The target is a bacterial cupin domain-containing protein: MKHAHFPDVDGIDALALGLQGAEKMKVKLLSENSVCLELEPGGSSPDHNHEDKERLVVMSGAGEFKTHEGRRPLQPCDFIEFEADEQHQIINTGDEPLVLMCFRNQQ

The starting binder is an antibody Fv: VH: EVQLQQSGTVLARPGTSVKMSCKASGYDFTSGSIHWVKQRPGQGLEWIGSIYPRKGITNYKQKFKGKAKLTAVTSASTAYMEVNSLTNEDSAVYYCTRKEFLDLFKYWGQGTLVTVSA VL: DIQMTQTTSSLSASLGDRVTIGCRASQDIYIRVNWYQQKPDGAVRLLIYYASFLRSGVPSRFSGSGSGTHFSLTISNLEQEDIGTYFCHQFHSLHRTFGSGTKLEIK

Predicted complex (target, then binder):
Amino acid sequence: MKHAHFPDVDGIDALALGLQGAEKMKVKLLSENSVCLELEPGGSSPDHNHEDKERLVVMSGAGEFKTHEGRRPLQPCDFIEFEADEQHQIINTGDEPLVLMCFRNQQ
Amino acid sequence: EVQLQQSGTVLARPGTSVKMSCKASGYDFTSGSIHWVKQRPGQGLEWIGSIYPRKGITNYKQKFKGKAKLTAVTSASTAYMEVNSLTNEDSAVYYCTRKEFLDLFKYWGQGTLVTVSA
Amino acid sequence: DIQMTQTTSSLSASLGDRVTIGCRASQDIYIRVNWYQQKPDGAVRLLIYYASFLRSGVPSRFSGSGSGTHFSLTISNLEQEDIGTYFCHQFHSLHRTFGSGTKLEIK
Repeated sequence: MKHAHFPDVDGIDALALGLQGAEKMKVKLLSENSVCLELEPGGSSPDHNHEDKERLVVMSGAGEFKTHEGRRPLQPCDFIEFEADEQHQIINTGDEPLVLMCFRNQQ
Repeated sequence: EVQLQQSGTVLARPGTSVKMSCKASGYDFTSGSIHWVKQRPGQGLEWIGSIYPRKGITNYKQKFKGKAKLTAVTSASTAYMEVNSLTNEDSAVYYCTRKEFLDLFKYWGQGTLVTVSA
Repeated sequence: DIQMTQTTSSLSASLGDRVTIGCRASQDIYIRVNWYQQKPDGAVRLLIYYASFLRSGVPSRFSGSGSGTHFSLTISNLEQEDIGTYFCHQFHSLHRTFGSGTKLEIK
């Protein structure tokens, strides 16, 4: 069993974890397949793809996600699923931190 | 129940080739790369290279370029490694493992023992 | 390639002991180090990821520490099942490298 209150978990600079292209983004490692992403206003994830499916839930804040089809808004309680190799980027277009839970891997 | 099942022990003569398999189950085989690791008797683990089945992209440690060839057959959920021009230095256990989120090698095959002798 | 050095090739310790296994990277890799255990039968198991995060299901007597170039794995209250060889592993570069391993034997 694993339990964490993610506001109390220390964030690691995304660049220090090797996420090149990230801006004003921290990553909180919660488990082997679950992290919390925090983007400061104007911050963004890399514009990237990866080998596994990614599921995101917006916990707080506002922003957009970008795919090859364009940009779409994000708001709290949104669920987003990106497929393997699907190019995507998360962007904080708001004035407050954008906080997302990120889940990867199938058991 | 991610599982990686590797092919059986190979006894080979010097100068020949061996092709071994790593059959995956319990996940979408096209998701995530398969990595191969060599372990000579009494020695440590040595990374050989990787293959990403969805795109067929391979990466090799320099010393294994031209020595090892990684392929995958997605319809069979199986990755393959062929090692050519066998010498005694190729006698080893070879493992496959899947790269997970956060660059973790959580699931490993049981290993394939290759013995090269005259 | 980034070299991972484990200067101690084998350790002998008694049940209940506290043991520490060291690992040094040839360059700054921040915390991009995992620790693996290989049982005597050859089975390999992930213990610690990102230098200090414990994999779910691994006993809490295992811990990891370090950043930059120096890393360590500590086993407290050594148990018979802890017999095996312990490898550090860097994933800072695309070409992964393992330490040479430290074999742990129970007195």

Binder residues carry H: for heavy chain or L: for light, numbered sequentially along each chain. Target residues have no prefix. Every structure and binding effect here is a model prediction, not an experimental finding.

The site combines acidic loops with a hydrophobic patch. The heavy chain's first two CDR loops face E51 and D85, while CDR-H3 reaches L29, E32, N33, V35 and R104. The light chain covers I12, A16, L17 and L29, and also meets E32. Each mutant is compared with the working design, the best so far.

## Mutant 1

What happens with H:R54V and H:F101N?

Prediction: Computed binding falls sharply.

In the working design, H:R54 forms a salt bridge with D85, and H:F101 rests against N33, V35 and R104. Valine has no charge and asparagine little nonpolar surface, so either could be costly. The mutant has no reliable pose, leaving its new contacts unknown.

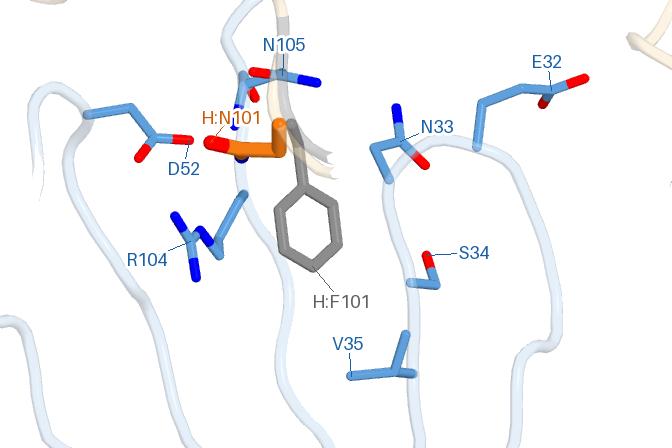
H:F101N overlaid on the earlier pose near N33, V35 and R104, with the old side chain gray, the new one orange and target residues blue. Here and below, any dashes link polar atoms that lie close in one sampled model; the discussion ignores those that don't recur across predictions.

## Mutant 2

How do H:Y52M, H:F101D, L:Y49I and L:L54Y fare together?

Prediction: They are predicted to weaken binding greatly.

No dependable pose emerges. The swaps remove aromatic rings from across the interface, including H:Y52, which hydrogen-bonds to D85, and framework residue L:Y49, which bonds to E32's backbone. L:L54 contacts K2 through its own backbone, making that swap harder to interpret.

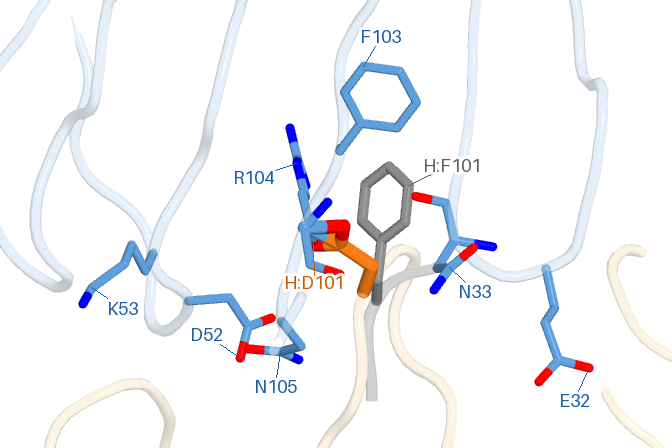
H:F101D with nearby N33, D52 and R104.

## Mutant 3

What about H:S33V with L:Y49N?

Prediction: Computed binding goes far down.

H:S33 hydrogen-bonds to E51 through both backbone and hydroxyl, and valine lacks the hydroxyl. Asparagine is probably too short to replace L:Y49 against E32. With the pose uncertain, both explanations are inferences.

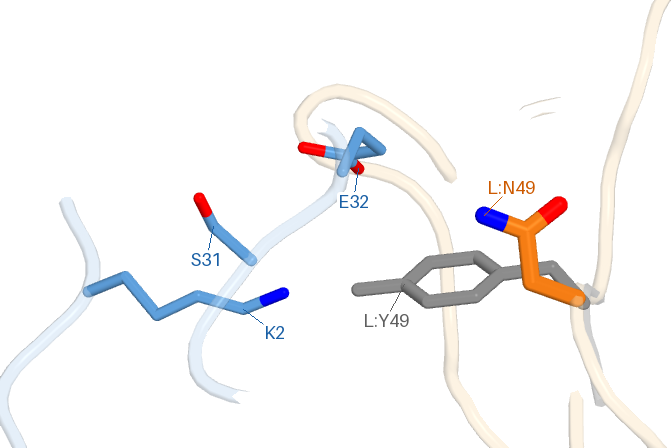
L:Y49N overlaid on the earlier pose, beside S31 and E32.

## Mutant 4

What comes of H:Y52F and H:L102Q?

Prediction: The pair is predicted to weaken binding severely.

Phenylalanine keeps the ring that lies against E51 and D85 but cannot donate a hydrogen bond. Glutamine puts a polar amide where H:L102 touches L29 and E32. The model cannot place this mutant with confidence.

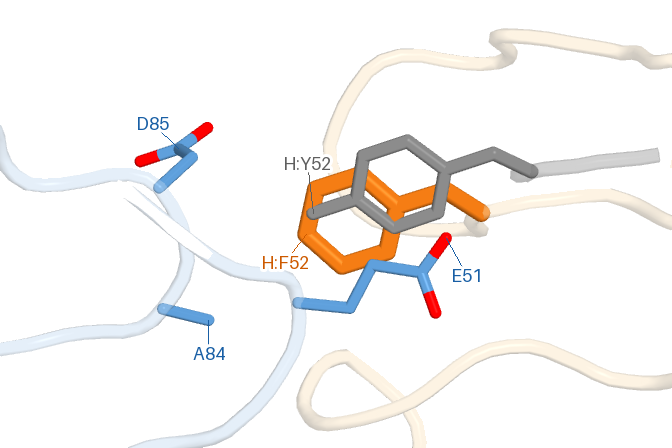
H:Y52F beside E51, A84 and D85.

## Mutant 5

And if H:Y52F comes with H:L102M?

Prediction: Again, computed binding drops steeply.

Methionine keeps H:102 hydrophobic, yet the pose remains unreliable. Suspicion falls on the missing tyrosine hydroxyl, although L29 might equally need leucine's branched shape beside it.

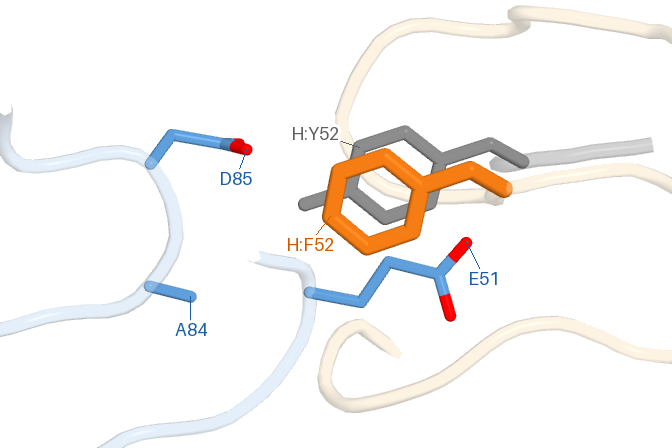
H:Y52F in this mutant, with E51, A84 and D85.

## Mutant 6

What do H:Y52L, H:L102S, L:Y30F and L:Y49F do?

Prediction: A large loss of computed binding follows.

The hydroxyls that bond to D85 and E32 both disappear, and serine offers L29 little to lean on. L:F30 could in principle still cover I12 and A16, but there is no trustworthy pose to check.

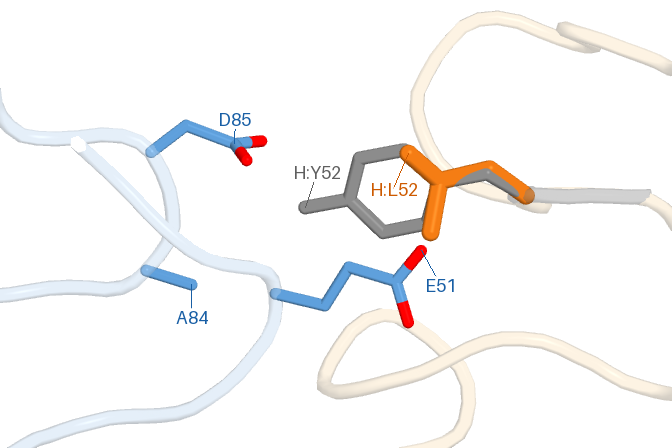
H:Y52L overlaid on the earlier pose, near E51 and D85.

## Mutant 7

Where do H:Y52E and L:R32W take the design?

Prediction: Computed binding ends up much lower.

Glutamate brings negative charge to E51 and D85, which probably repel it. Tryptophan replaces the flexible arginine that bonds to A16's backbone with a bulky ring. No clear pose is available to separate these effects.

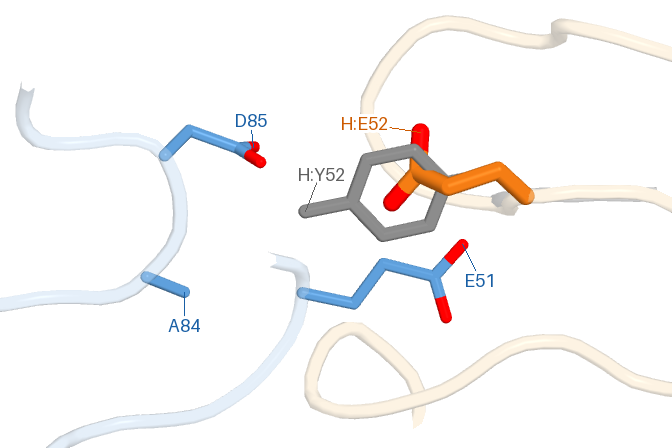
H:Y52E overlaid on the earlier pose, facing E51 and D85.

## Mutant 8

How does CDR-H3 respond to H:E100K and H:F101I?

Prediction: The swaps are predicted to weaken binding substantially.

H:E100 only grazes N105, though reversing its charge could disturb the loop. Isoleucine is hydrophobic but lacks the flat face that H:F101 presents to V35 and R104. The mutant's placement is uncertain.

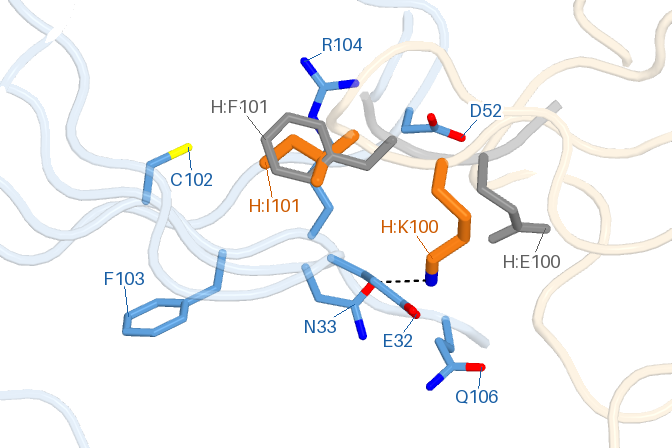
H:F101I and H:E100K near N33, D52 and R104.

## Mutant 9

What is the effect of H:K106H plus L:Y49H?

Prediction: Computed binding declines heavily.

H:K106 only brushes E32, whereas L:Y49 lies against it and bonds to its backbone. Histidine's shorter reach at L:49 is a plausible culprit, but without a firm pose that stays a guess.

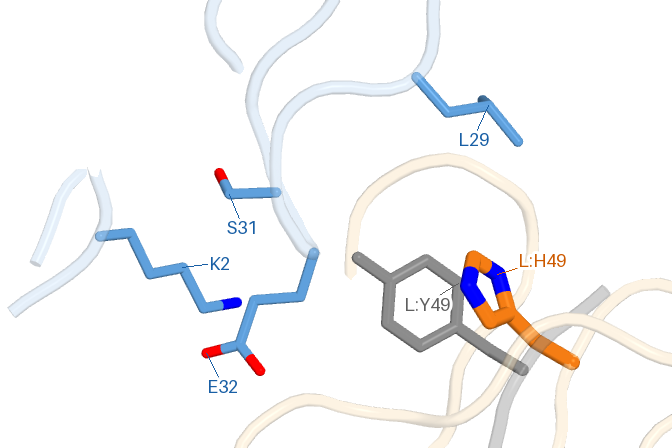
L:Y49H with L29, S31 and E32.

## Mutant 10

What follows from H:S31E and L:R32Q?

Prediction: Computed binding goes up, and this becomes the working design.

H:31 trades a hydrogen bond to E51's backbone for contact with D52. At L:32, the hydrogen bond shifts from A16's backbone to L17's. Neutral glutamine may suit this hydrophobic helix better than arginine, while glutamate beside D52 has no obvious advantage. Neither swap is tested alone.

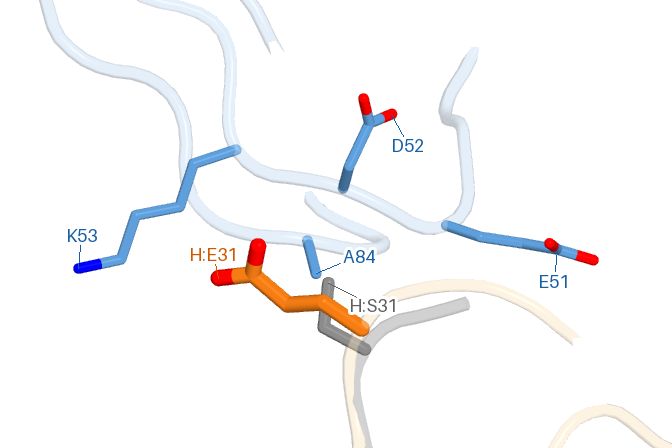
H:S31E beside E51, D52 and K53.

## Mutant 11

What do H:R54Y, H:F101W, H:L104R and L:Y50I add up to?

Prediction: Computed binding stays about level, so the working design is kept.

H:R104 forms a salt bridge with E32 and hydrogen bonds to its backbone and to N33. H:K106 also pairs with E32, and L:I31 and L:Q32 pick up A16. H:W101 keeps V35 and R104 but not N33, while L:I50 still covers L17 and L29.

Meanwhile, H:Y54 touches D85 without a salt bridge, H:Y52 loses its bond to D85, H:L102 leaves L29 and L:Y30 leaves I12. Gains and losses seem to cancel.

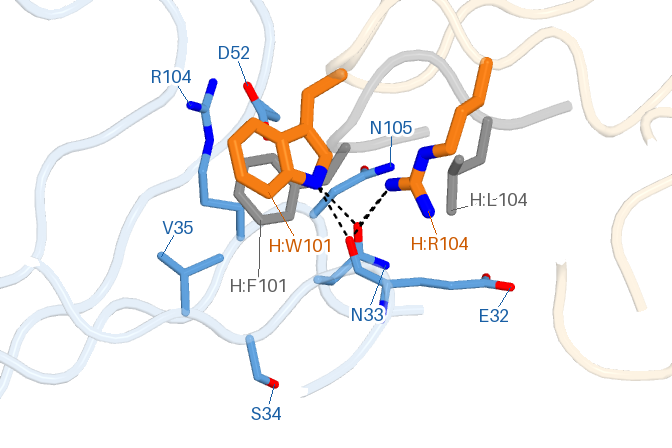
H:F101W and H:L104R among E32, N33, V35 and R104.

## Mutant 12

How about H:E31S, H:L102I, L:L54D and L:R55Y?

Prediction: This set is predicted to weaken binding markedly.

The pose is unresolved. H:31 simply regains its starting serine. Isoleucine changes the shape offered to L29, and the light-chain swaps add an acid and remove a base near E32, which L:R55 touches. That may make an acidic neighbor harder to accommodate.

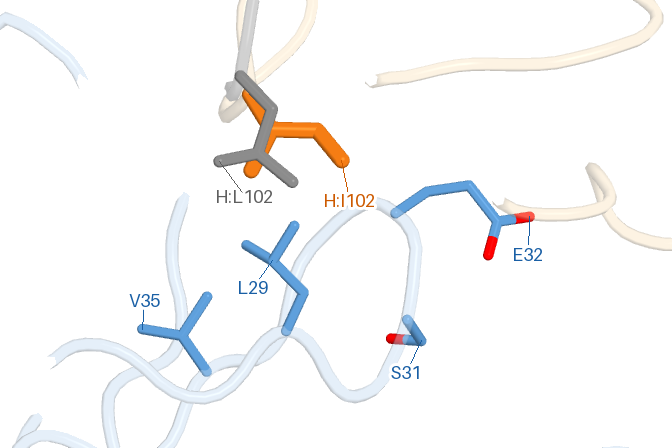
H:L102I near L29, E32 and V35.

## Mutant 13

What happens when L:Y50F joins L:R55W?

Prediction: Computed binding plunges.

Phenylalanine should still be able to cover L17 and L29, as isoleucine does in mutant 11. Replacing the positive charge beside E32 with bulky tryptophan looks more suspect, though no stable pose confirms it.

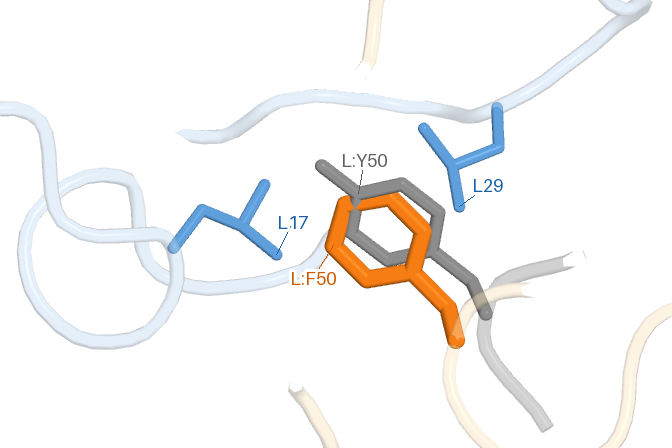
L:Y50F with L17 and L29.

## Mutant 14

What results from H:F101Y and L:Y50L?

Prediction: A major fall in computed binding.

Tyrosine adds a hydroxyl near V35 and R104, and leucine keeps the contact surface for L17 and L29 nonpolar. The pose is doubtful, and the old contacts do not explain why, since mutant 11 accepts tryptophan and isoleucine here.

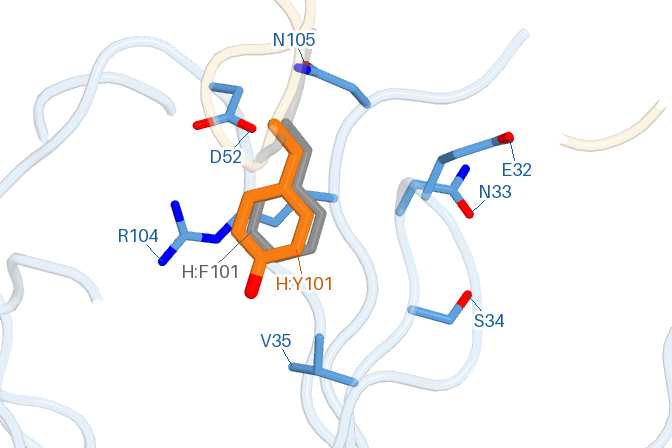
H:F101Y near N33, V35 and R104.

## Mutant 15

How does the design take H:G32P and H:L104D?

Prediction: They are predicted to weaken binding by a wide margin.

H:G32 shares a backbone hydrogen bond with E51, and proline both restricts the backbone and removes its NH. Aspartate at H:104 would face E32, like charge against like. No convincing pose is found.

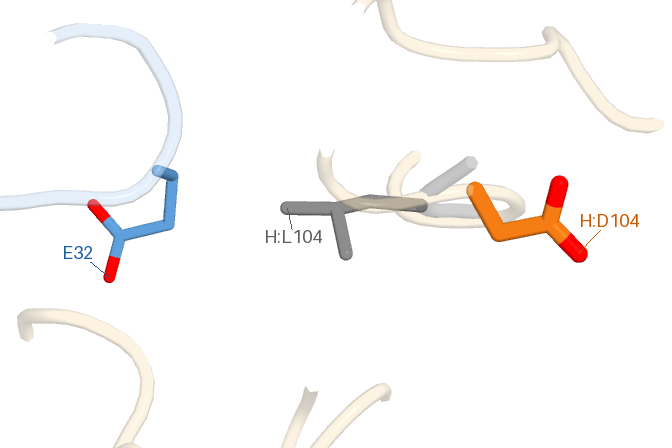
H:L104D overlaid on the earlier pose, next to E32.

## Mutant 16

What do L:H95P and L:R96W do in CDR-L3?

Prediction: They are predicted to strengthen binding, and both enter the working design.

Neither position steadily touches the target before or after, but L:Q32 gains a hydrogen bond to A16's backbone. The effect is presumably indirect: proline may stiffen the loop, and tryptophan may help seat the chains together.

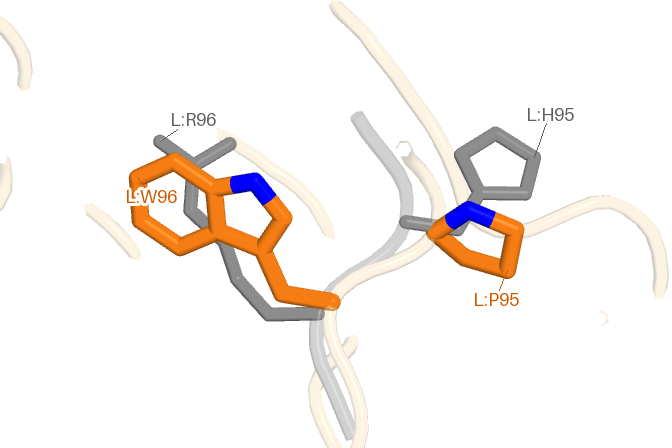
L:H95P and L:R96W, with no target residue close enough to draw.

## Mutant 17

What is the result of H:E31S, H:Y52H, H:D103N and L:L94S?

Prediction: Computed binding rises, and all four swaps are carried forward.

H:H52 keeps tyrosine's contact with E51 and its hydrogen bond to D85. H:S31 only skims E51, D52 and Q106, and H:103 and L:94 still make no lasting contact. Removing two acids may ease repulsion from this acidic site, though no swap can be credited alone.

Elsewhere, L:I31 reaches I12 as L:Y30 leaves it, L:Q32 settles against L17, and L:Y50 bonds to L17's backbone. Backbone hydrogen bonds from H:G32 to E51 and H:F101 to N105 are lost.

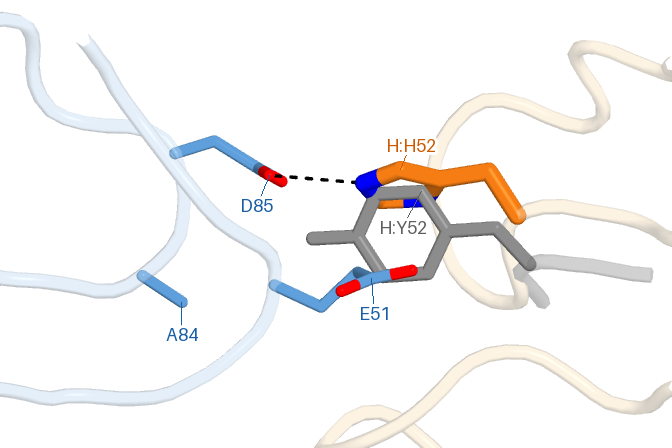
H:Y52H beside E51, A84 and D85.

## What this target wants

Mutant 17 is the best design overall, with a confidently modelled interface and far stronger predicted binding than the start: VH: EVQLQQSGTVLARPGTSVKMSCKASGYDFTSGSIHWVKQRPGQGLEWIGSIHPRKGITNYKQKFKGKAKLTAVTSASTAYMEVNSLTNEDSAVYYCTRKEFLNLFKYWGQGTLVTVSA VL: DIQMTQTTSSLSASLGDRVTIGCRASQDIYIQVNWYQQKPDGAVRLLIYYASFLRSGVPSRFSGSGSGTHFSLTISNLEQEDIGTYFCHQFHSSPWTFGSGTKLEIK

Its net swaps are H:Y52H, H:D103N, L:R32Q, L:L94S, L:H95P and L:R96W.

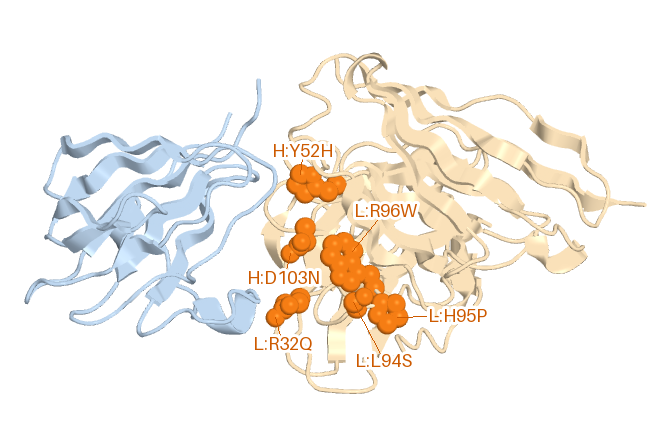
The final complex, target pale blue and binder pale orange, with side chains that differ from the start as orange spheres.

The predictions favor donors and positive charge around E51 and D85: serine at H:33, histidine or tyrosine at H:52, and the salt bridges of H:R54 and H:K99. Around E32, they favor keeping L:Y49, L:R55 and the hydrogen-bonding L:S56, with leucine or possibly arginine at H:104.

The hydrophobic surface is best served by H:F101 on V35 and R104, H:L102 on L29, and L:Y30, L:I31, L:Y50 and L:F53 across I12, A16, L17 and L29. Neutral L:Q32 supplies a hydrogen bond to the helix backbone, and L:P95 with L:W96 appears to help from outside the interface.

The predictions argue against acids at H:52 or H:104, nonaromatic residues at H:101, and replacing H:L102 or L:Y49, even conservatively. Because every mutant combines swaps, these preferences for single positions remain inferences.